Mutating a minibinder against an ACT domain-containing protein

The target, an ACT domain-containing protein from Alphaproteobacteria: MTAFLGASPVSNYQIVSCFSVSAAVDPSVMPRVMAVFAQLGFVPDKWYSTIDGLDGDKLIIDIQMGGLNGSQAEHLAQSIRQIVQVDTVLTSEKRPLATLAHD

The starting minibinder, 94 residues long: MKRRFKFYIEFGNLLGGPLPASEKLQRLLSAIWEFIAKFMMFPSPESEEEFEKEIDKLAEELGFSEEEKKEVKEFVKELLEGAIEFTKEFEKEQ

Modelled complex:
Amino acid sequence: MTAFLGASPVSNYQIVSCFSVSAAVDPSVMPRVMAVFAQLGFVPDKWYSTIDGLDGDKLIIDIQMGGLNGSQAEHLAQSIRQIVQVDTVLTSEKRPLATLAHD
Amino acid sequence: MKRRFKFYIEFGNLLGGPLPASEKLQRLLSAIWEFIAKFMMFPSPESEEEFEKEIDKLAEELGFSEEEKKEVKEFVKELLEGAIEFTKEFEKEQ
Repeated sequence: MTAFLGASPVSNYQIVSCFSVSAAVDPSVMPRVMAVFAQLGFVPDKWYSTIDGLDGDKLIIDIQMGGLNGSQAEHLAQSIRQIVQVDTVLTSEKRPLATLAHD
Repeated sequence: MKRRFKFYIEFGNLLGGPLPASEKLQRLLSAIWEFIAKFMMFPSPESEEEFEKEIDKLAEELGFSEEEKKEVKEFVKELLEGAIEFTKEFEKEQ
């Protein structure tokens, strides 16, 4: 399996989808966001949640997951936005080392 | 000033490996993920014990070694501790 460029494993040039969620502080938000991923059989690579230290009135959830295409990432983001306590979902992409190594 | 609590999961380090995970590791991670989501929605001592028991049973069924199962148990315990601490933050000032 080494006859072609890179097989499809995402480790060499994986685009990492990043989701930055801002929501009301409510105990149901985190499990509901987790369930969005679980329903599709997705497991995030990294998950970080905190309560905003100013006034403590925002739940921030930062999620990273590689291997999603643009349609999948958009679907996840829209599903999270449907949660009533969620204020915003910002999406971005990270490109790993392979981009640097080109030149 | 109120304490800042963090809830952090990094599945990429479990069992020494980033993606792509083996099929058996993927099944284990999915089970852990589903269970922690359910636990955080309905936390209880019974569901905490069930989580640990079910994950240990699944790791045995999937054929993980004793060392690998030990690492999984430690990960699950840390994950549960973090989830419990974070959940208490919402119940706090009661």

The site comprised a target strand running from D45 to I51, the neighbouring helix from M30 to A38, and loops carrying V25, P27 and V43. The binder's first strand paired with the target strand, its first helix lay against the target helix, and its third helix reached across to target I51, L59 and P27. All structures and binding effects here are a model's plausible estimates, and none was measured. Each mutant was made from the baseline, the best binder up to that point.

1. The first mutant combined R4E, F5K and F7K. Binder R4 had grazed target I51, and the F5 backbone had hydrogen-bonded to target T50. Binder F7 had paired with target S49 and rested its ring against M30, M34 and W47. Grafting these mutations onto the baseline greatly loosened its predicted grip, and they were dropped. The model could not place the binder reliably. Putting a lysine into the nonpolar patch around F7 was a likely cause, although that mutation was not tested alone.

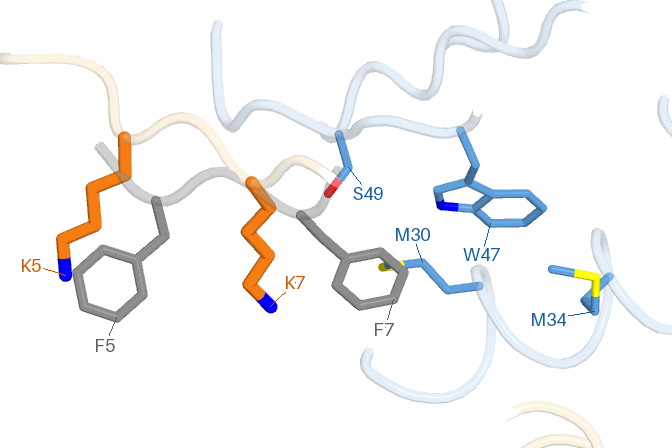
Binder F7K and F5K with target M30, M34, W47 and S49; in the close-ups, old side chains are gray, new ones orange and target residues blue. These views use one predicted model apiece and draw its polar contacts as dashes; a bond that most other predictions lack is treated as absent in the text.

2. F11M changed the loop just past the binder's strand, where F11 had touched target V43 and made a backbone hydrogen bond to D45. The binder carrying it fell far short of the baseline in predicted binding and was set aside. Methionine kept both contacts and added target P44, but the pose shifted, and binder I9 and W33 lost target W47 and F37, respectively. The rigid ring probably braced this corner in a way that a flexible chain could not.

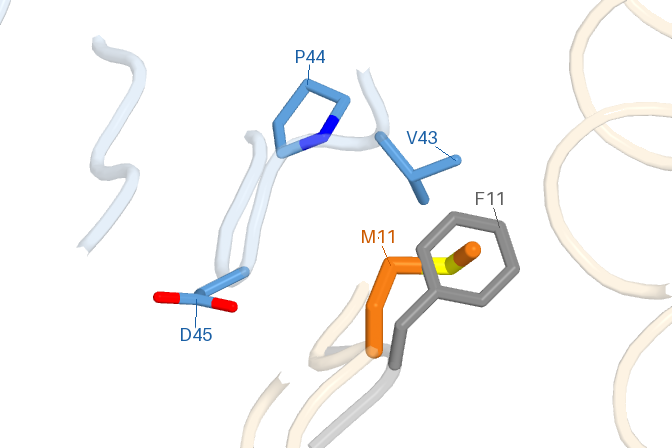
Binder F11M with target V43, P44 and D45.

3. S30Q and W33F both fell in the binder's first helix. S30 had brushed target V43, while W33 had sat among target M34, F37, A38, V43, P44 and W47, hydrogen-bonding to the M34 backbone. This mutant was a stronger predicted hit and became the baseline. F33 kept the same neighbours without the hydrogen bond, and Q30 lightly touched target G41 and V43. The smaller ring may have suited this nonpolar pocket better, but the glutamine could also have contributed.

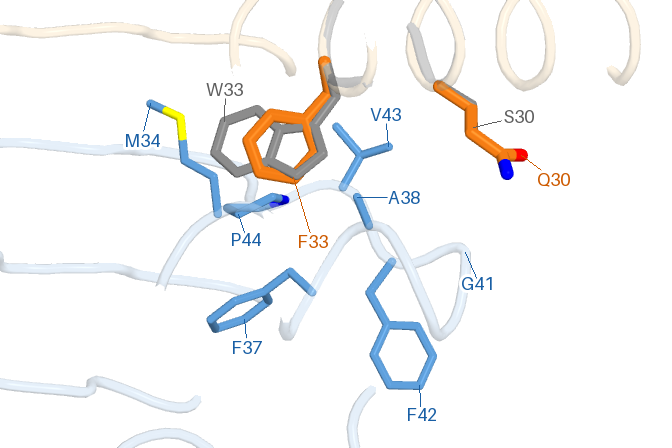
Binder W33F and S30Q with target M34, F37, A38 and G41 to P44.

4. G12E added a side chain to a binder loop position that had only skimmed target D45. It left the predicted grip essentially unchanged and was not kept. E12 formed a salt bridge with target K46, while binder E10 lost its contact with that lysine. One glutamate appeared simply to have taken over from another.

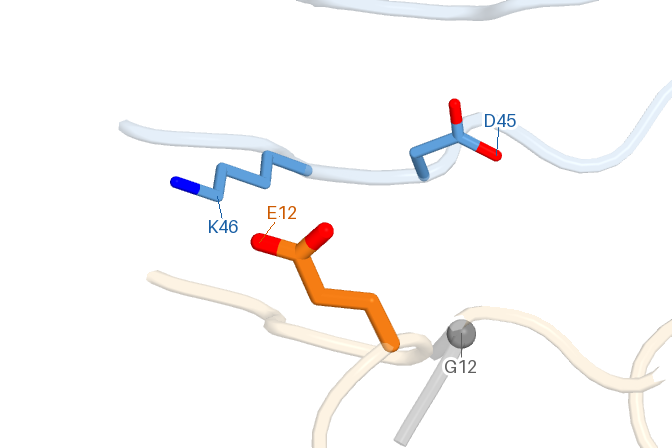
Binder G12E with target D45 and K46.

5. F5R and K6E in the binder's strand came with F90L in its third helix. F5 had contacted target T50 and I51, K6 had lain against target Y48, and F90 had covered target V25, D26 and P27. The triple mutant outperformed the baseline in predicted binding and replaced it. R5 extended the strand pairing to target I51, and E6 hydrogen-bonded to Y48. L90 traded target D26 for I51, while binder E93 gained target V25 and I51. Both the longer pairing and the leucine's fit among nonpolar residues could have helped, and this mutant did not separate them.

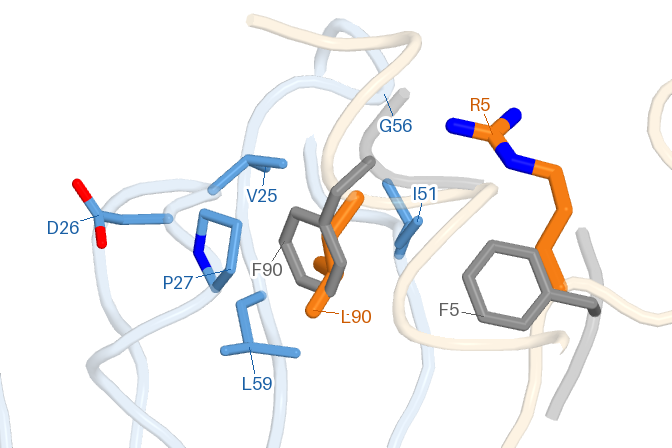
Binder F90L and F5R with target V25, D26, P27, I51, G56 and L59.

6. Q94A trimmed the binder's last residue, which had hydrogen-bonded to target D26 and touched P27. The result was a predicted hit comparable to the baseline, so glutamine stayed. Alanine made only glancing contact with target V25 and P27, and binder L90 lost V25. A hydrogen bond at a presumably mobile chain end seemed to be worth little.

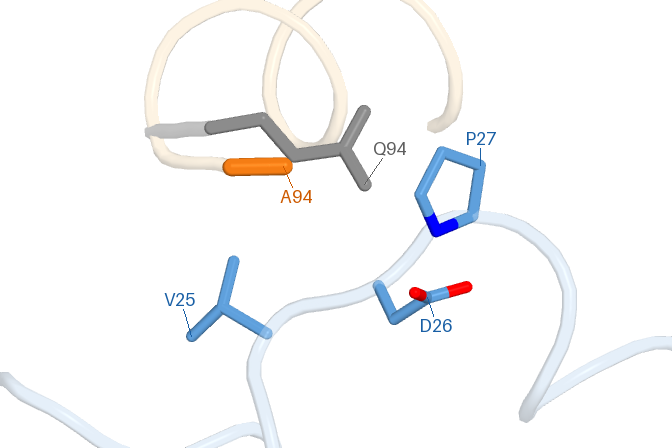
Binder Q94A with target V25, D26 and P27.

7. F11M was next paired with F33L. Binder F11 had adjoined target V43 and D45, and F33 had filled the pocket lined by target M34, F37, A38, V43, P44 and W47. Together the mutations greatly weakened the predicted grip, and neither was retained. No dependable binding arrangement emerged. Leucine may have underfilled the pocket, but F11M had been very damaging alone and could account for the loss.

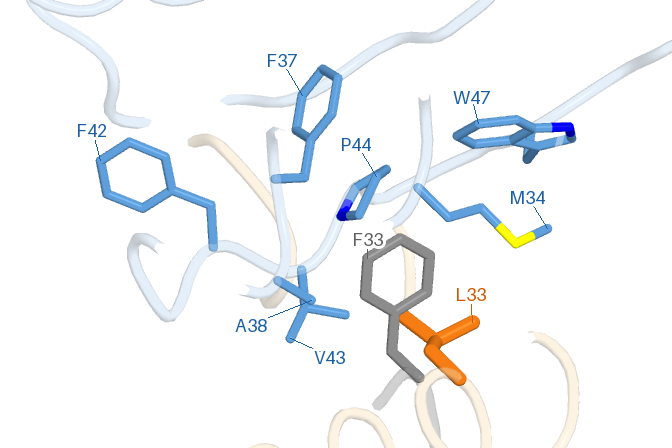
Binder F33L, laid onto the baseline's pose, with target M34, F37, A38, F42, V43, P44 and W47.

8. A37I enlarged a residue in the binder's first helix whose methyl group had touched target M34. This binder surpassed the baseline in predicted binding and was carried forward. Isoleucine still contacted only M34, and binder I9 and F33 both lost target W47, so the pattern of contacts did not explain the gain. The larger hydrophobic side chain may have covered the methionine more completely.

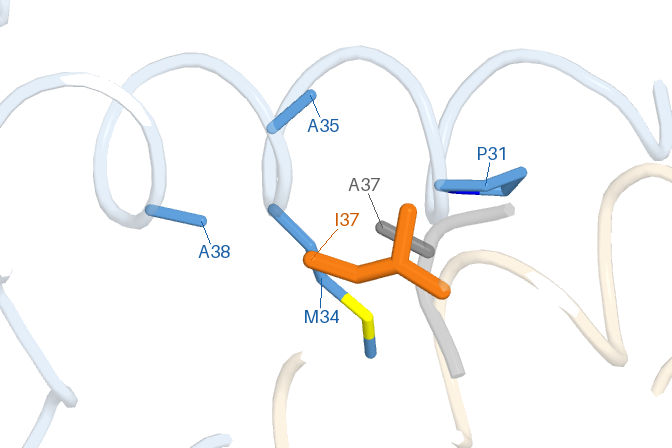
Binder A37I with target P31, M34, A35 and A38.

9. P18L, P20A and E93L were introduced together. Both prolines lay in a binder loop without lasting target contact, whereas E93, in the third helix, had leaned on target V25 and I51. The mutant was a far weaker predicted hit and was discarded. Its position on the target could not be established. Losing the prolines may have slackened the loop, though E93L could equally have been responsible.

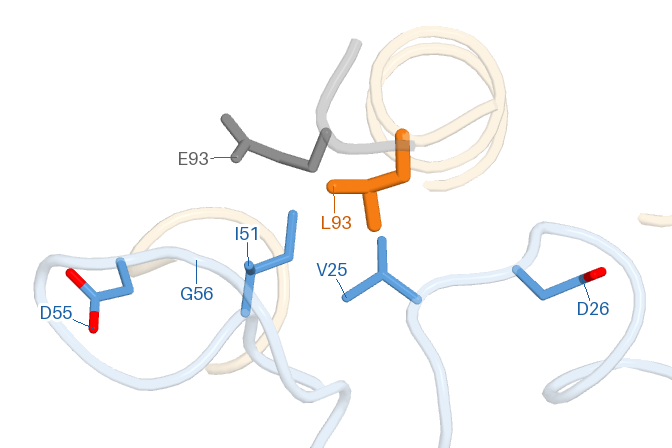
Binder E93L, laid onto the baseline's pose, with target V25, D26, I51, D55 and G56.

10. F86W, L90Y and Q94T altered the binder's C-terminal end. F86 had contacted target M30, S49, T50, I51 and L59, L90 had nestled among target V25, P27, I51 and L59, and Q94 had touched P27. Grafting them onto the baseline loosened its predicted grip, so they were left out. W86 kept its neighbours, and T94 had no steady partner. Y90 hydrogen-bonded to the target D26 backbone but gave up I51 and L59, and binder E93 also lost I51. The larger rings may have crowded the helix off this patch.

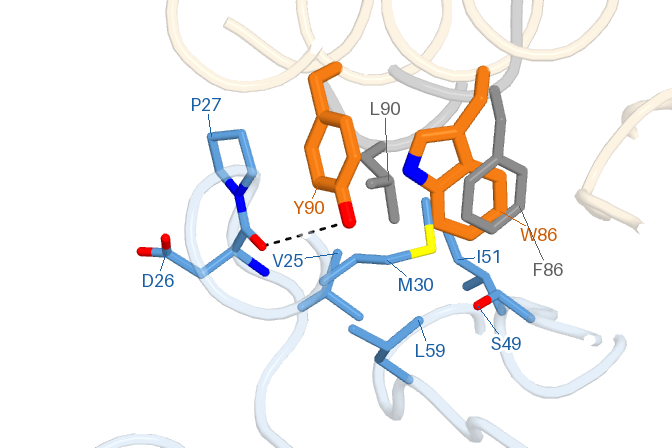
Binder F86W and L90Y with target V25, D26, P27, M30, S49, I51 and L59.

11. P18F replaced only one loop proline, a binder residue with no persistent target contact. The mutant bound far less well than the baseline in the prediction and was not taken further. It adopted a different pose, with F18 just reaching target T50 and I51. The proline may have shaped the loop, or the new ring may have encouraged another way of docking.

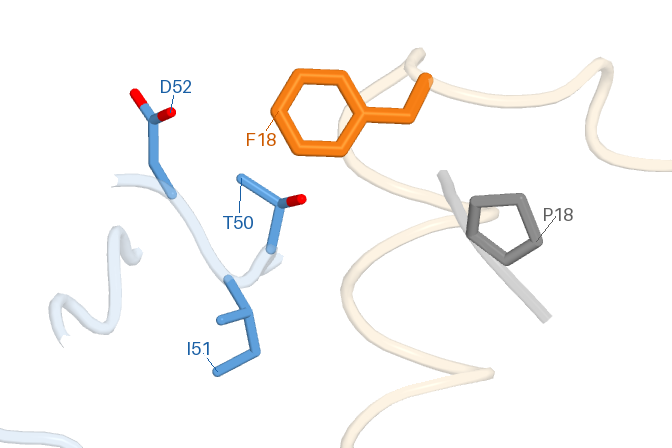
Binder P18F, with the baseline binder laid onto the mutant's pose, and target T50, I51 and D52.

12. F11M and E93L changed opposite ends of the interface, where binder F11 had met target V43 and D45, and E93 had met target V25 and I51. This was a much weaker predicted hit, and the baseline stood. The binder docked differently, with neither new residue in steady contact. Because F11M was present, the effect of E93L remained uncertain.

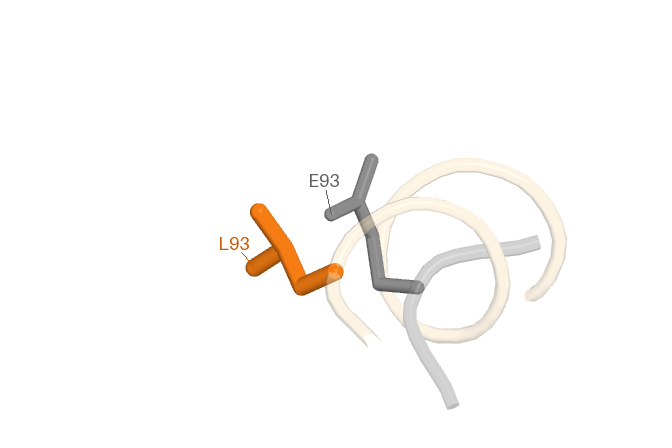
Binder E93L, with the baseline binder laid onto the mutant's pose and no target residue near enough to draw.

13. Y8F removed a hydroxyl from the binder strand residue lying against target Y48, and L90T shortened the side chain that had touched target V25, P27, I51 and L59. The pair loosened the predicted grip and was not adopted. F8 kept Y48, but T90 no longer reached I51 or L59, and binder E93 lost I51 too. New contacts elsewhere, including binder I9 with target W47, did not compensate. Threonine was probably too short and polar, although Y8F may have shared the blame.

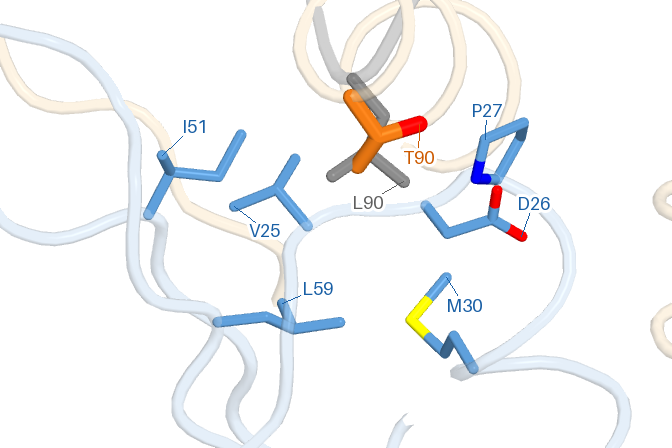
Binder L90T with target V25, D26, P27, M30, I51 and L59.

14. I37V took one carbon from the binder side chain resting on target M34. The valine mutant underperformed the baseline in predicted binding, so isoleucine remained. V37 kept M34 and added target A35, while binder I9 regained target W47. These extra contacts did not account for a loss. Since alanine had also ranked below isoleucine, sufficient hydrophobic bulk over M34 seemed the likelier requirement.

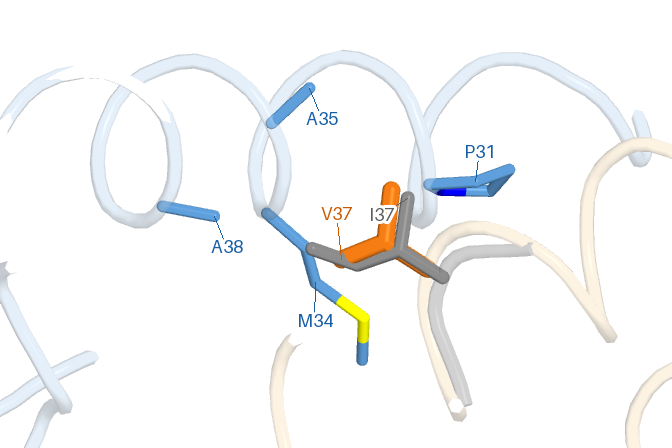
Binder I37V with target P31, M34, A35 and A38.

15. Y8R, L29Y and L90Y touched three parts of the binder. Y8 had lain on target Y48, L29 had grazed target V43, and L90 had contacted target V25, P27, I51 and L59. The combination was a weaker predicted hit and was dropped. R8 and Y29 kept their partners, while Y90 gained target D26 and lost L59. Binder R5 and E93 lost side-chain contact with target I51, and binder G12 lost a backbone hydrogen bond to target D45. Both ends of the pairing seemed disturbed, with no single mutation identifiable as the cause.

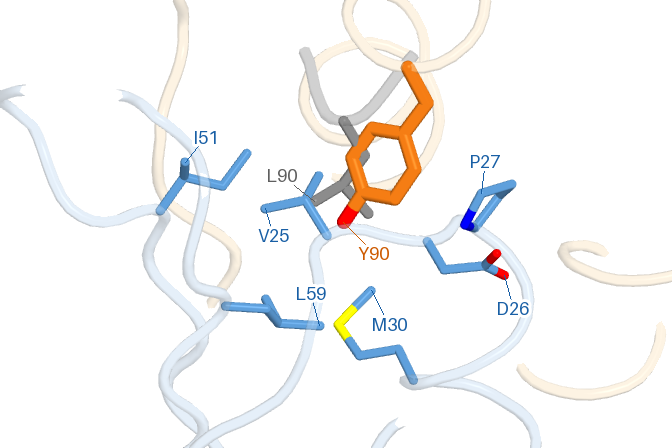
Binder L90Y with target V25, D26, P27, M30, I51 and L59.

16. L90F restored the binder's original phenylalanine where leucine had fitted among target V25, P27, I51 and L59. This reversion greatly loosened the predicted grip, and leucine was retained. F90 kept all those neighbours and added target D26, but binder E93 lost target I51, as it had with tyrosine or threonine at 90. Leucine's size and shape probably seated the end of the helix best, which suggested that F90L had contributed to the gain in mutant 5.

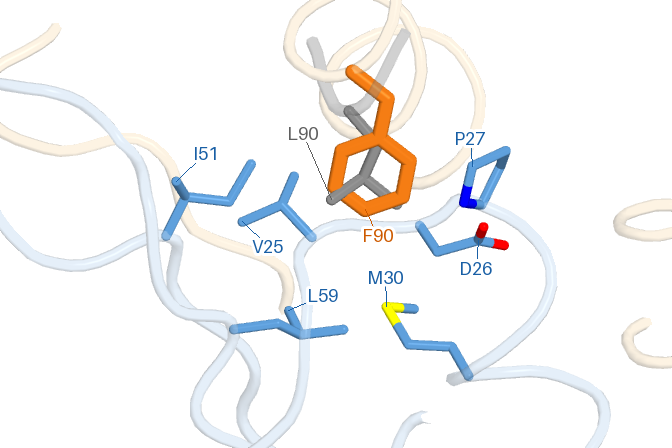
Binder L90F with target V25, D26, P27, M30, I51 and L59.

The best binder overall was mutant 8, carrying F5R, K6E, S30Q, W33F, A37I and F90L. Its predicted binding was far better than that of the starting design, and its interface was modelled with confidence.

Its sequence: MKRRREFYIEFGNLLGGPLPASEKLQRLLQAIFEFIIKFMMFPSPESEEEFEKEIDKLAEELGFSEEEKKEVKEFVKELLEGAIEFTKELEKEQ

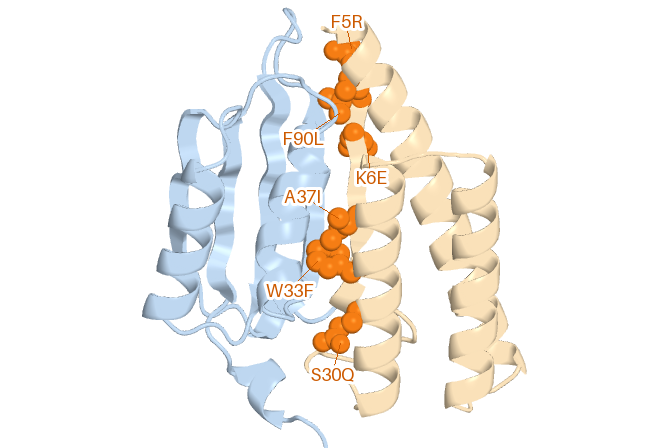
The final complex, with the target pale blue, the binder pale orange and side chains that differ from the start as orange spheres.

For this target, the predictions favored a binder strand paired along target D45 to I51, with hydrophobic side chains covering the adjoining surface. The best design placed F7 against target M30 and W47, F33 in the pocket by target M34, F37 and P44, and F86 over target M30, I51 and L59, though none of these was varied alone. The clearest preferences were phenylalanine at binder 11 beside target V43, isoleucine at 37 over target M34, and leucine at 90 among target V25, P27, I51 and L59.

Around the edge, binder R5, E6 and Q30 arrived in mutants with better predicted binding, and E10 formed a salt bridge with target K46. Adding another glutamate for that lysine, or removing the terminal hydrogen bond to target D26, made little difference. The predictions argued against methionine at binder 11, smaller residues at 37, an aromatic ring at 90 and phenylalanine in place of P18, and less directly against threonine at 90 or lysine at 7. Throughout, they appeared to reward well-fitted hydrophobic side chains more than additional contacts.